Target, a Cu-Zn superoxide dismutase from unclassified Candidatus Omnitrophota: MKEQHTIMEHTSMMETETIEAKAQLRNNKGIEIGNVMFTQKDNGVEINVEVNNMPQGVYAFHIHENGLCDTPDYKSCGGHFNPFGKKHGFLNQEGPHAGDLPNIEVNSNGKGYMRVMTSRMTLRKGEMNSLFKEGGTAVILHQGPDDYISDPAGHGGARIACGIIEEMN

Starting nanobody: QVQLVESGGGLVQAGGSLRLSCAASGSTDGISVGGWYRQAPGKQRDFLAVITSFGLIRYADSVKGRFTISRDNAKNTAYLQMNSLKVEDTAVYYCAALGFYPSGEKYWGQGTQVTVSS

In silico complex, binder last:
Amino acid sequence: MKEQHTIMEHTSMMETETIEAKAQLRNNKGIEIGNVMFTQKDNGVEINVEVNNMPQGVYAFHIHENGLCDTPDYKSCGGHFNPFGKKHGFLNQEGPHAGDLPNIEVNSNGKGYMRVMTSRMTLRKGEMNSLFKEGGTAVILHQGPDDYISDPAGHGGARIACGIIEEMN
Amino acid sequence: QVQLVESGGGLVQAGGSLRLSCAASGSTDGISVGGWYRQAPGKQRDFLAVITSFGLIRYADSVKGRFTISRDNAKNTAYLQMNSLKVEDTAVYYCAALGFYPSGEKYWGQGTQVTVSS
Repeated sequence: MKEQHTIMEHTSMMETETIEAKAQLRNNKGIEIGNVMFTQKDNGVEINVEVNNMPQGVYAFHIHENGLCDTPDYKSCGGHFNPFGKKHGFLNQEGPHAGDLPNIEVNSNGKGYMRVMTSRMTLRKGEMNSLFKEGGTAVILHQGPDDYISDPAGHGGARIACGIIEEMN
Repeated sequence: QVQLVESGGGLVQAGGSLRLSCAASGSTDGISVGGWYRQAPGKQRDFLAVITSFGLIRYADSVKGRFTISRDNAKNTAYLQMNSLKVEDTAVYYCAALGFYPSGEKYWGQGTQVTVSS
């Protein structure tokens, strides 16, 4: 949608610039299998995920605390992004992690999509839950589904793709 | 908005069975997960079971083997079959659901009382 200016802009109103981020998901052979777009909104971050060329199935998807994607196991990205010290899982009474996100369902054509809005993180710098914190952040696709309850990781299994979350200009 | 309504609670003797239902109504197209919890007097609300839209099922150890979760996609209804009930199962039982768009939200039902007598 095009940005809109009110008649009052000439005197007092200012247009707010949109803050965006992206991540390219690559498997441990360096093959791009998807992309993630982050858009700052007034009350949270909108996240849009596309994956391609994946076996049909359900895959856990999370934000991790370090902006590193060292192959083959992606241990360098650390654990889930969790600035508020919560447990894993939307259904966990002590959760969720700030980095907990919905599963990605991949259809028989090898394509998957996921869209969510969350207030647990921000693209604004200098906040405790910023994705642009020191050390950065990354997205991780896991081999199996998140059960939404089991701490620490929802039993999603091995990390099969990773993408560093980068600010867009 | 999503509304969740539990039914099937009541009084039952130890060793008996009950089947709880959780019907979802309203804007349910974003609901992908159903779960059951219970809360006994003076205790925290405890997780019992979860079923996802893609068929993943998990149980708390305390009810594994006695309780069975299922769902009927056509009716937007989840079920909890409770067998071999014990006095310790006495609680208010709550269903929960997850909706992720436009924002991640957990919905709770009002609860249904289950009382197991000796």

The target site combined a hydrophobic patch (Phe90, Leu91, Tyr148), nearby loop residues Pro145, Asp147 and Ile149, and a strand running through Arg115, Val116 and Met117. Numbering is sequential along each chain, not by an antibody scheme. All structures and outcomes here were computed, not measured.

The first mutant, leucine 56 to arginine with proline 102 to glutamate, was predicted to bind far less tightly than the starting nanobody, the initial working design. In CDR2, Leu56 had rested against target Pro145 and Asp147, while CDR3's Pro102 had shared a backbone hydrogen bond with target Met117. No reliable pose emerged to show what the new charges did.

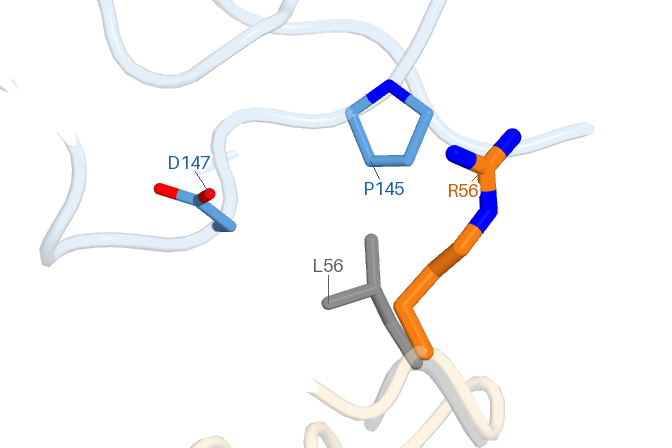
Leucine 56 to arginine, with the old side chain gray, the new one orange, and target Pro145 and Asp147 blue. Here and below, any dashes link polar atoms that lie close in one sampled model; the text goes by what most predictions agree on, which may be fewer bonds.

Modelling indicated that arginine 58 to threonine with tyrosine 101 to leucine weakened the interface. Arg58 had formed a salt bridge with target Asp147 and a hydrogen bond to target His155, and Tyr101 had leaned on target Arg115. Threonine cannot form that bridge, but the mutant's placement was too uncertain to blame either edit.

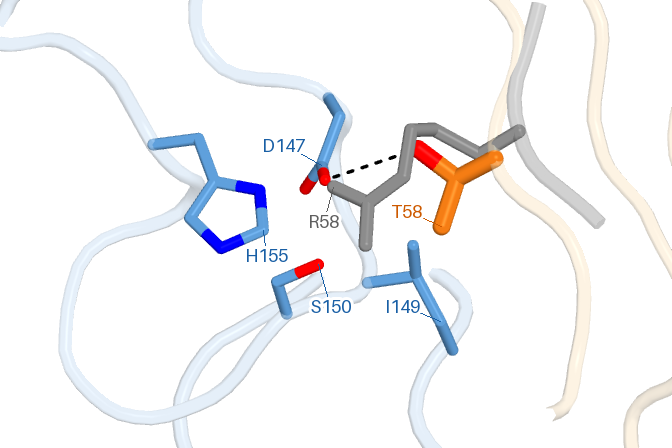
Arginine 58 to threonine, near target Asp147 and His155.

Carrying leucine 56 to histidine and arginine 58 to asparagine, the binder was impaired in predicted binding. Both original side chains had contacted target Asp147. Their polar replacements may have loosened CDR2's hold on that loop, though there was no dependable pose to check.

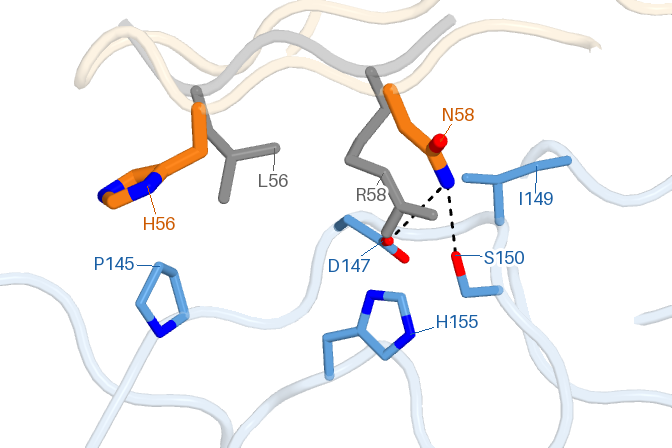
Leucine 56 to histidine and arginine 58 to asparagine, near target Pro145 and Asp147.

With valine 50 to threonine and tyrosine 101 to glutamate, the modelled association seemed to hold. Threonine, shaped much like valine, kept the contact with target Leu91. Glutamate only grazed target Arg115 despite their opposite charges, suggesting that tyrosine's packing there had mattered little. Neither edit was kept.

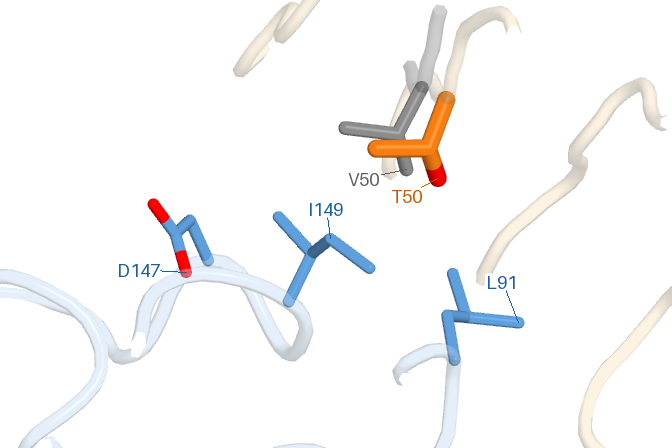
Valine 50 to threonine, near target Leu91.

The next mutant combined valine 33 to tyrosine, valine 50 to leucine, arginine 58 to leucine and phenylalanine 100 to tyrosine, and the computed verdict was destabilizing for binding. Both valines had touched target Leu91, and Phe100 had met target Phe90, Pro102 and Tyr148. Larger side chains may have crowded this patch, but no pose could be trusted.

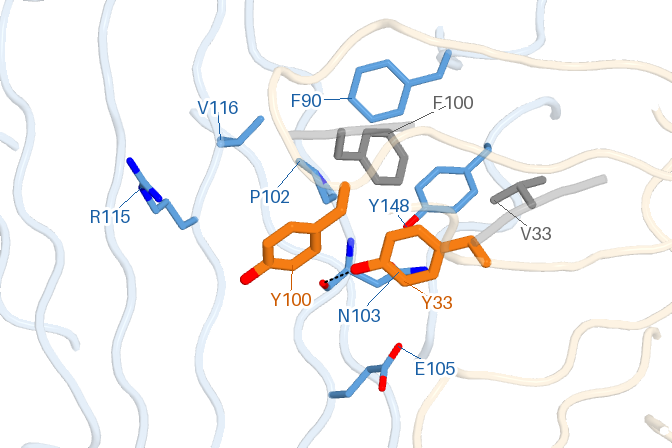
Valine 33 to tyrosine and phenylalanine 100 to tyrosine, near target Phe90, Pro102 and Tyr148.

Scoring threonine 52 to leucine predicted far better binding. In CDR2, threonine had only brushed target Tyr148, whereas leucine packed against both it and Asp147. The longer nonpolar side chain probably filled space beside the aromatic ring. CDR3 also adjusted: Phe100 gained target Val116 and a backbone bond to Met117, and Tyr101 reached target Glu46. This became the working design.

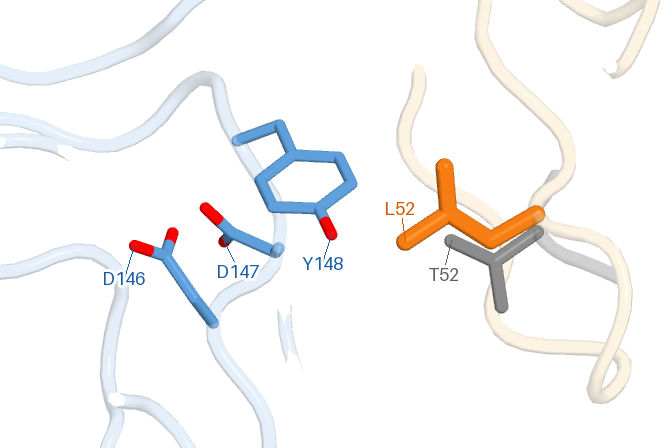
Threonine 52 to leucine, near target Asp147 and Tyr148.

The mutant with serine 53 to glutamine and proline 102 to arginine was predicted to bind less tightly than the working design. The two positions stayed marginal, near target Glu105 and Met117 respectively. The cost may have been indirect, as binder Phe100 lost target Phe90 and Val116, and its backbone bond passed to binder Tyr101.

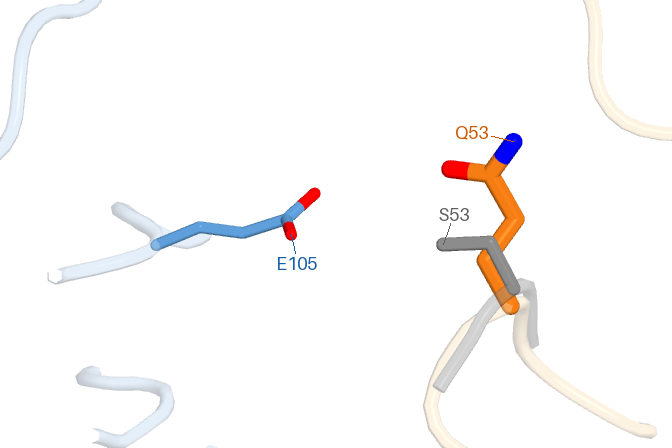
Serine 53 to glutamine, near target Glu105.

In the model, phenylalanine 100 to tyrosine with proline 102 to alanine greatly weakened the interface. Tyrosine lost phenylalanine's packing against target Phe90, Pro102 and Val116, along with the backbone bond to Met117, while position 102 stayed peripheral. The added hydroxyl may have suited this nonpolar spot poorly, though removing proline could also have altered the loop.

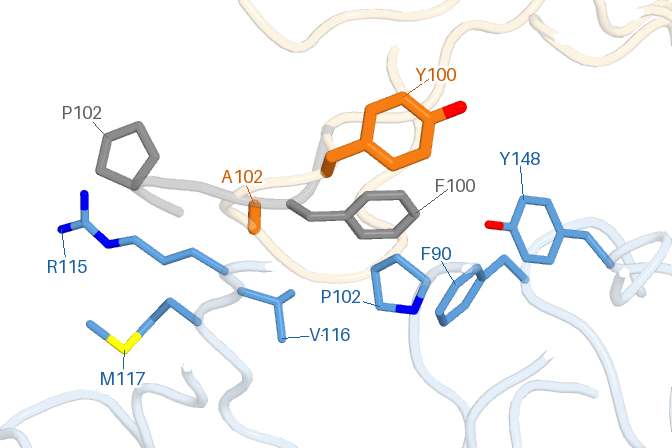
Phenylalanine 100 to tyrosine and proline 102 to alanine, near target Phe90, Val116 and Met117.

Carrying arginine 58 to threonine and glycine 104 to isoleucine, the binder improved in predicted binding. Thr58 gave up the salt bridge to target Asp147 but still touched Ile149. In CDR3, where glycine had made no lasting contact, Ile104 reached target Phe90 and Val116, and the backbone bond to target Met117 returned to binder Pro102. The added hydrophobic packing plausibly outweighed the lost charge pair. Both edits were kept.

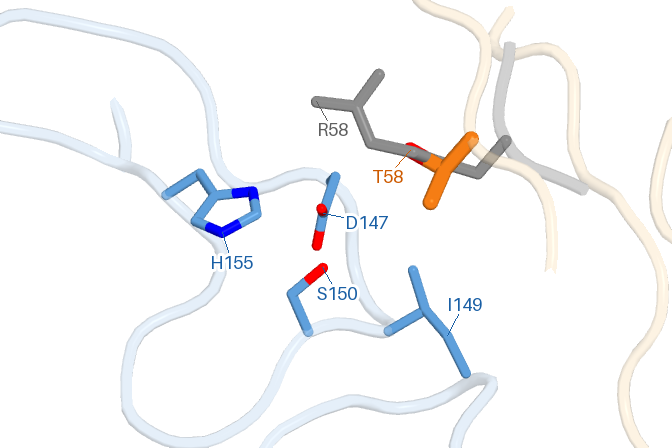
Arginine 58 to threonine, near target Asp147 and Ile149.

With proline 102 to glycine, the computed association seemed unchanged. Glycine preserved the bond to target Met117, which needed only backbone atoms, although binder Tyr101 slipped off target Arg115. The working design retained proline.

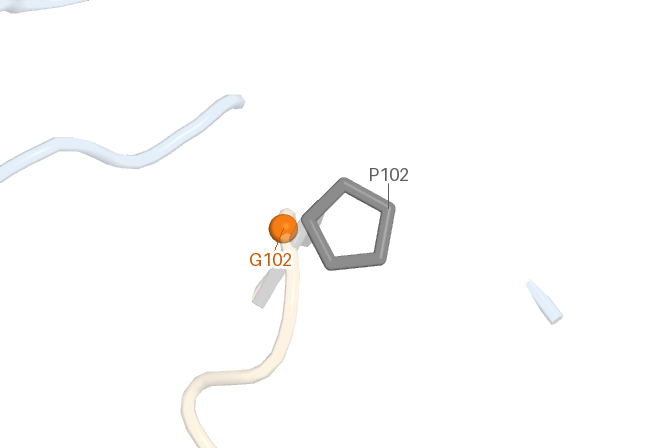
Proline 102 to glycine in the binder.

For leucine 52 to glutamine, leucine 56 to phenylalanine, phenylalanine 100 to proline and lysine 106 to glutamate, the predicted verdict was strongly destabilizing for binding. The pose shifted, taking positions 52 and 56 from target Asp147 toward Val58. Binder Pro100 made no stable contact, and Glu106 lost lysine's hydrogen bond to the backbone of target Phe90. Several anchors went at once, so their costs could not be separated.

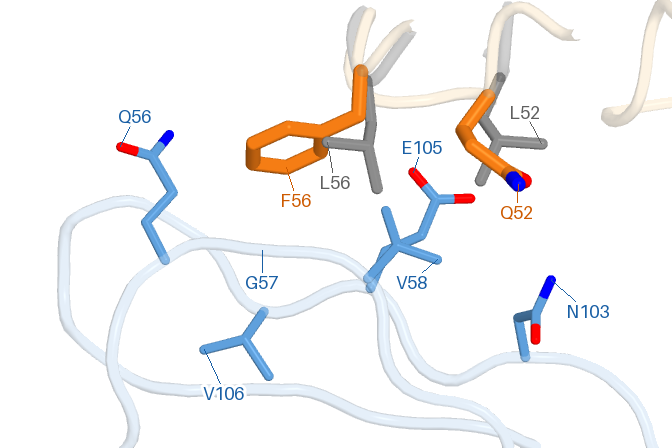
Leucine 52 to glutamine and leucine 56 to phenylalanine, near target Val58 and Glu105, with the old binder laid onto the new pose.

Scoring valine 33 to alanine, glycine 34 to threonine, phenylalanine 54 to serine and tyrosine 101 to leucine predicted better binding. The contacts did not explain why. Ser54 gave up phenylalanine's packing against target Val58 and Pro145, Leu101 only skimmed target Arg115, and CDR1's Ala33 and Thr34 touched little or nothing. The backbone bond to target Met117 also disappeared. All four edits entered the working design.

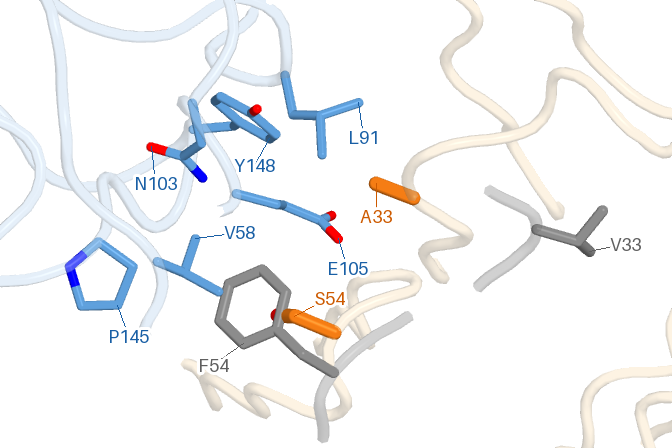
Valine 33 to alanine and phenylalanine 54 to serine, near target Val58, Leu91 and Tyr148.

The mutant with serine 32 to glycine and proline 102 to glycine was expected to bind about as tightly as the working design. Gly32 came just within reach of target Tyr148, and Gly102 restored the backbone bond to target Met117, without evident benefit. Neither was adopted.

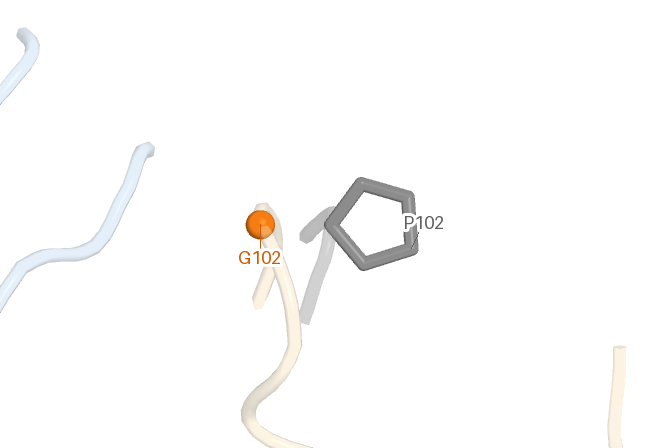
The binder's proline 102 to glycine edit.

Modelling indicated that serine 53 to tryptophan, serine 54 to lysine, leucine 98 to methionine and serine 103 to leucine sharply weakened the interface. Lys54 gained a salt bridge with target Glu105 and Leu103 met target Met117, but Trp53 found no steady partner. In CDR3, Met98 kept target Phe90 and Leu91 while losing Tyr148. Branched leucine may have fitted that patch better, though no mutant isolated it.

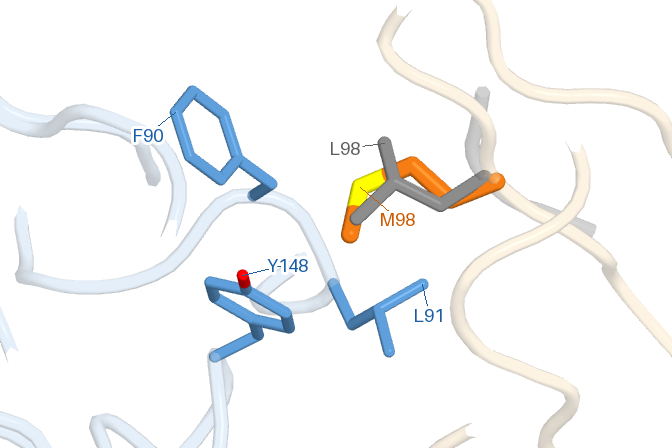
Leucine 98 to methionine, near target Phe90, Leu91 and Tyr148.

Carrying valine 50 to threonine, serine 53 to asparagine, leucine 56 to phenylalanine and isoleucine 104 to leucine, the binder was impaired in modelled binding. Positions 50 and 56 kept their partners, and position 53 drifted clear of target Glu105. Leu104 held target Phe90 but lost Val116, and binder Phe100 lost target Phe90, Pro102 and Tyr148. Different branching at position 104 may have unsettled CDR3.

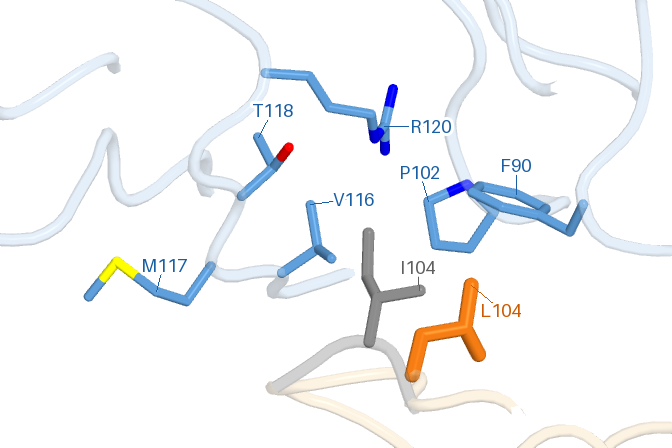
Isoleucine 104 to leucine, near target Phe90 and Val116.

With proline 102 to glycine alone on this working design, the predicted association seemed to hold. Glycine formed the backbone bond with target Met117, which proline had only grazed, suggesting that the bond brought little net gain. The edit was not kept.

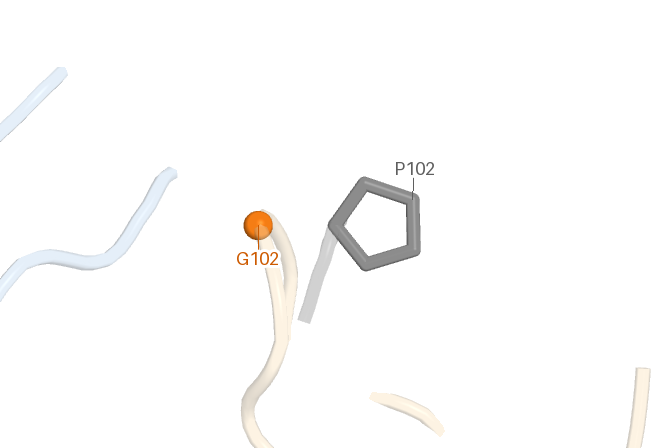
Proline 102 to glycine in the binder's CDR3.

The best design, predicted to bind far better than the start and with a confidently modelled interface, carried Ala33, Thr34, Leu52, Ser54, Thr58, Leu101 and Ile104: QVQLVESGGGLVQAGGSLRLSCAASGSTDGISATGWYRQAPGKQRDFLAVILSSGLITYADSVKGRFTISRDNAKNTAYLQMNSLKVEDTAVYYCAALGFLPSIEKYWGQGTQVTVSS

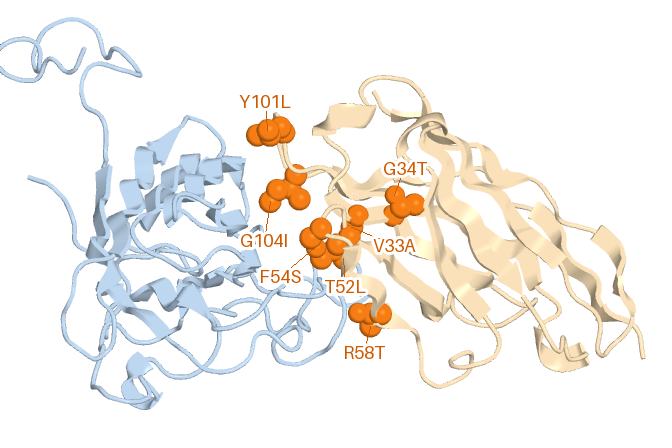
The final complex, with the target pale blue, the binder pale orange and side chains that differ from the start as orange spheres.

Overall, the predictions favored closely fitted nonpolar side chains over target Phe90, Leu91 and Tyr148. The clearest gain was binder Leu52, against target Asp147 and Tyr148. In CDR3, they favored leucine at 98, phenylalanine at 100 and isoleucine at 104, though that evidence came from combined edits. Around this core, the binder's small Val50 met target Leu91, its aliphatic Leu56 met target Pro145 and Asp147, and its Phe47 and Thr58 met target Ile149. Binder Tyr37 and Lys106 supplied hydrogen bonds to the target backbone at Leu91 and Phe90.

The best design needed neither a salt bridge to target Asp147, a backbone bond to target Met117, nor aromatic rings at binder positions 54 and 101. The predictions disfavored combinations that replaced binder Leu56, Leu98, Phe100 or Ile104, even conservatively, or that traded central packing for new contacts at the rim.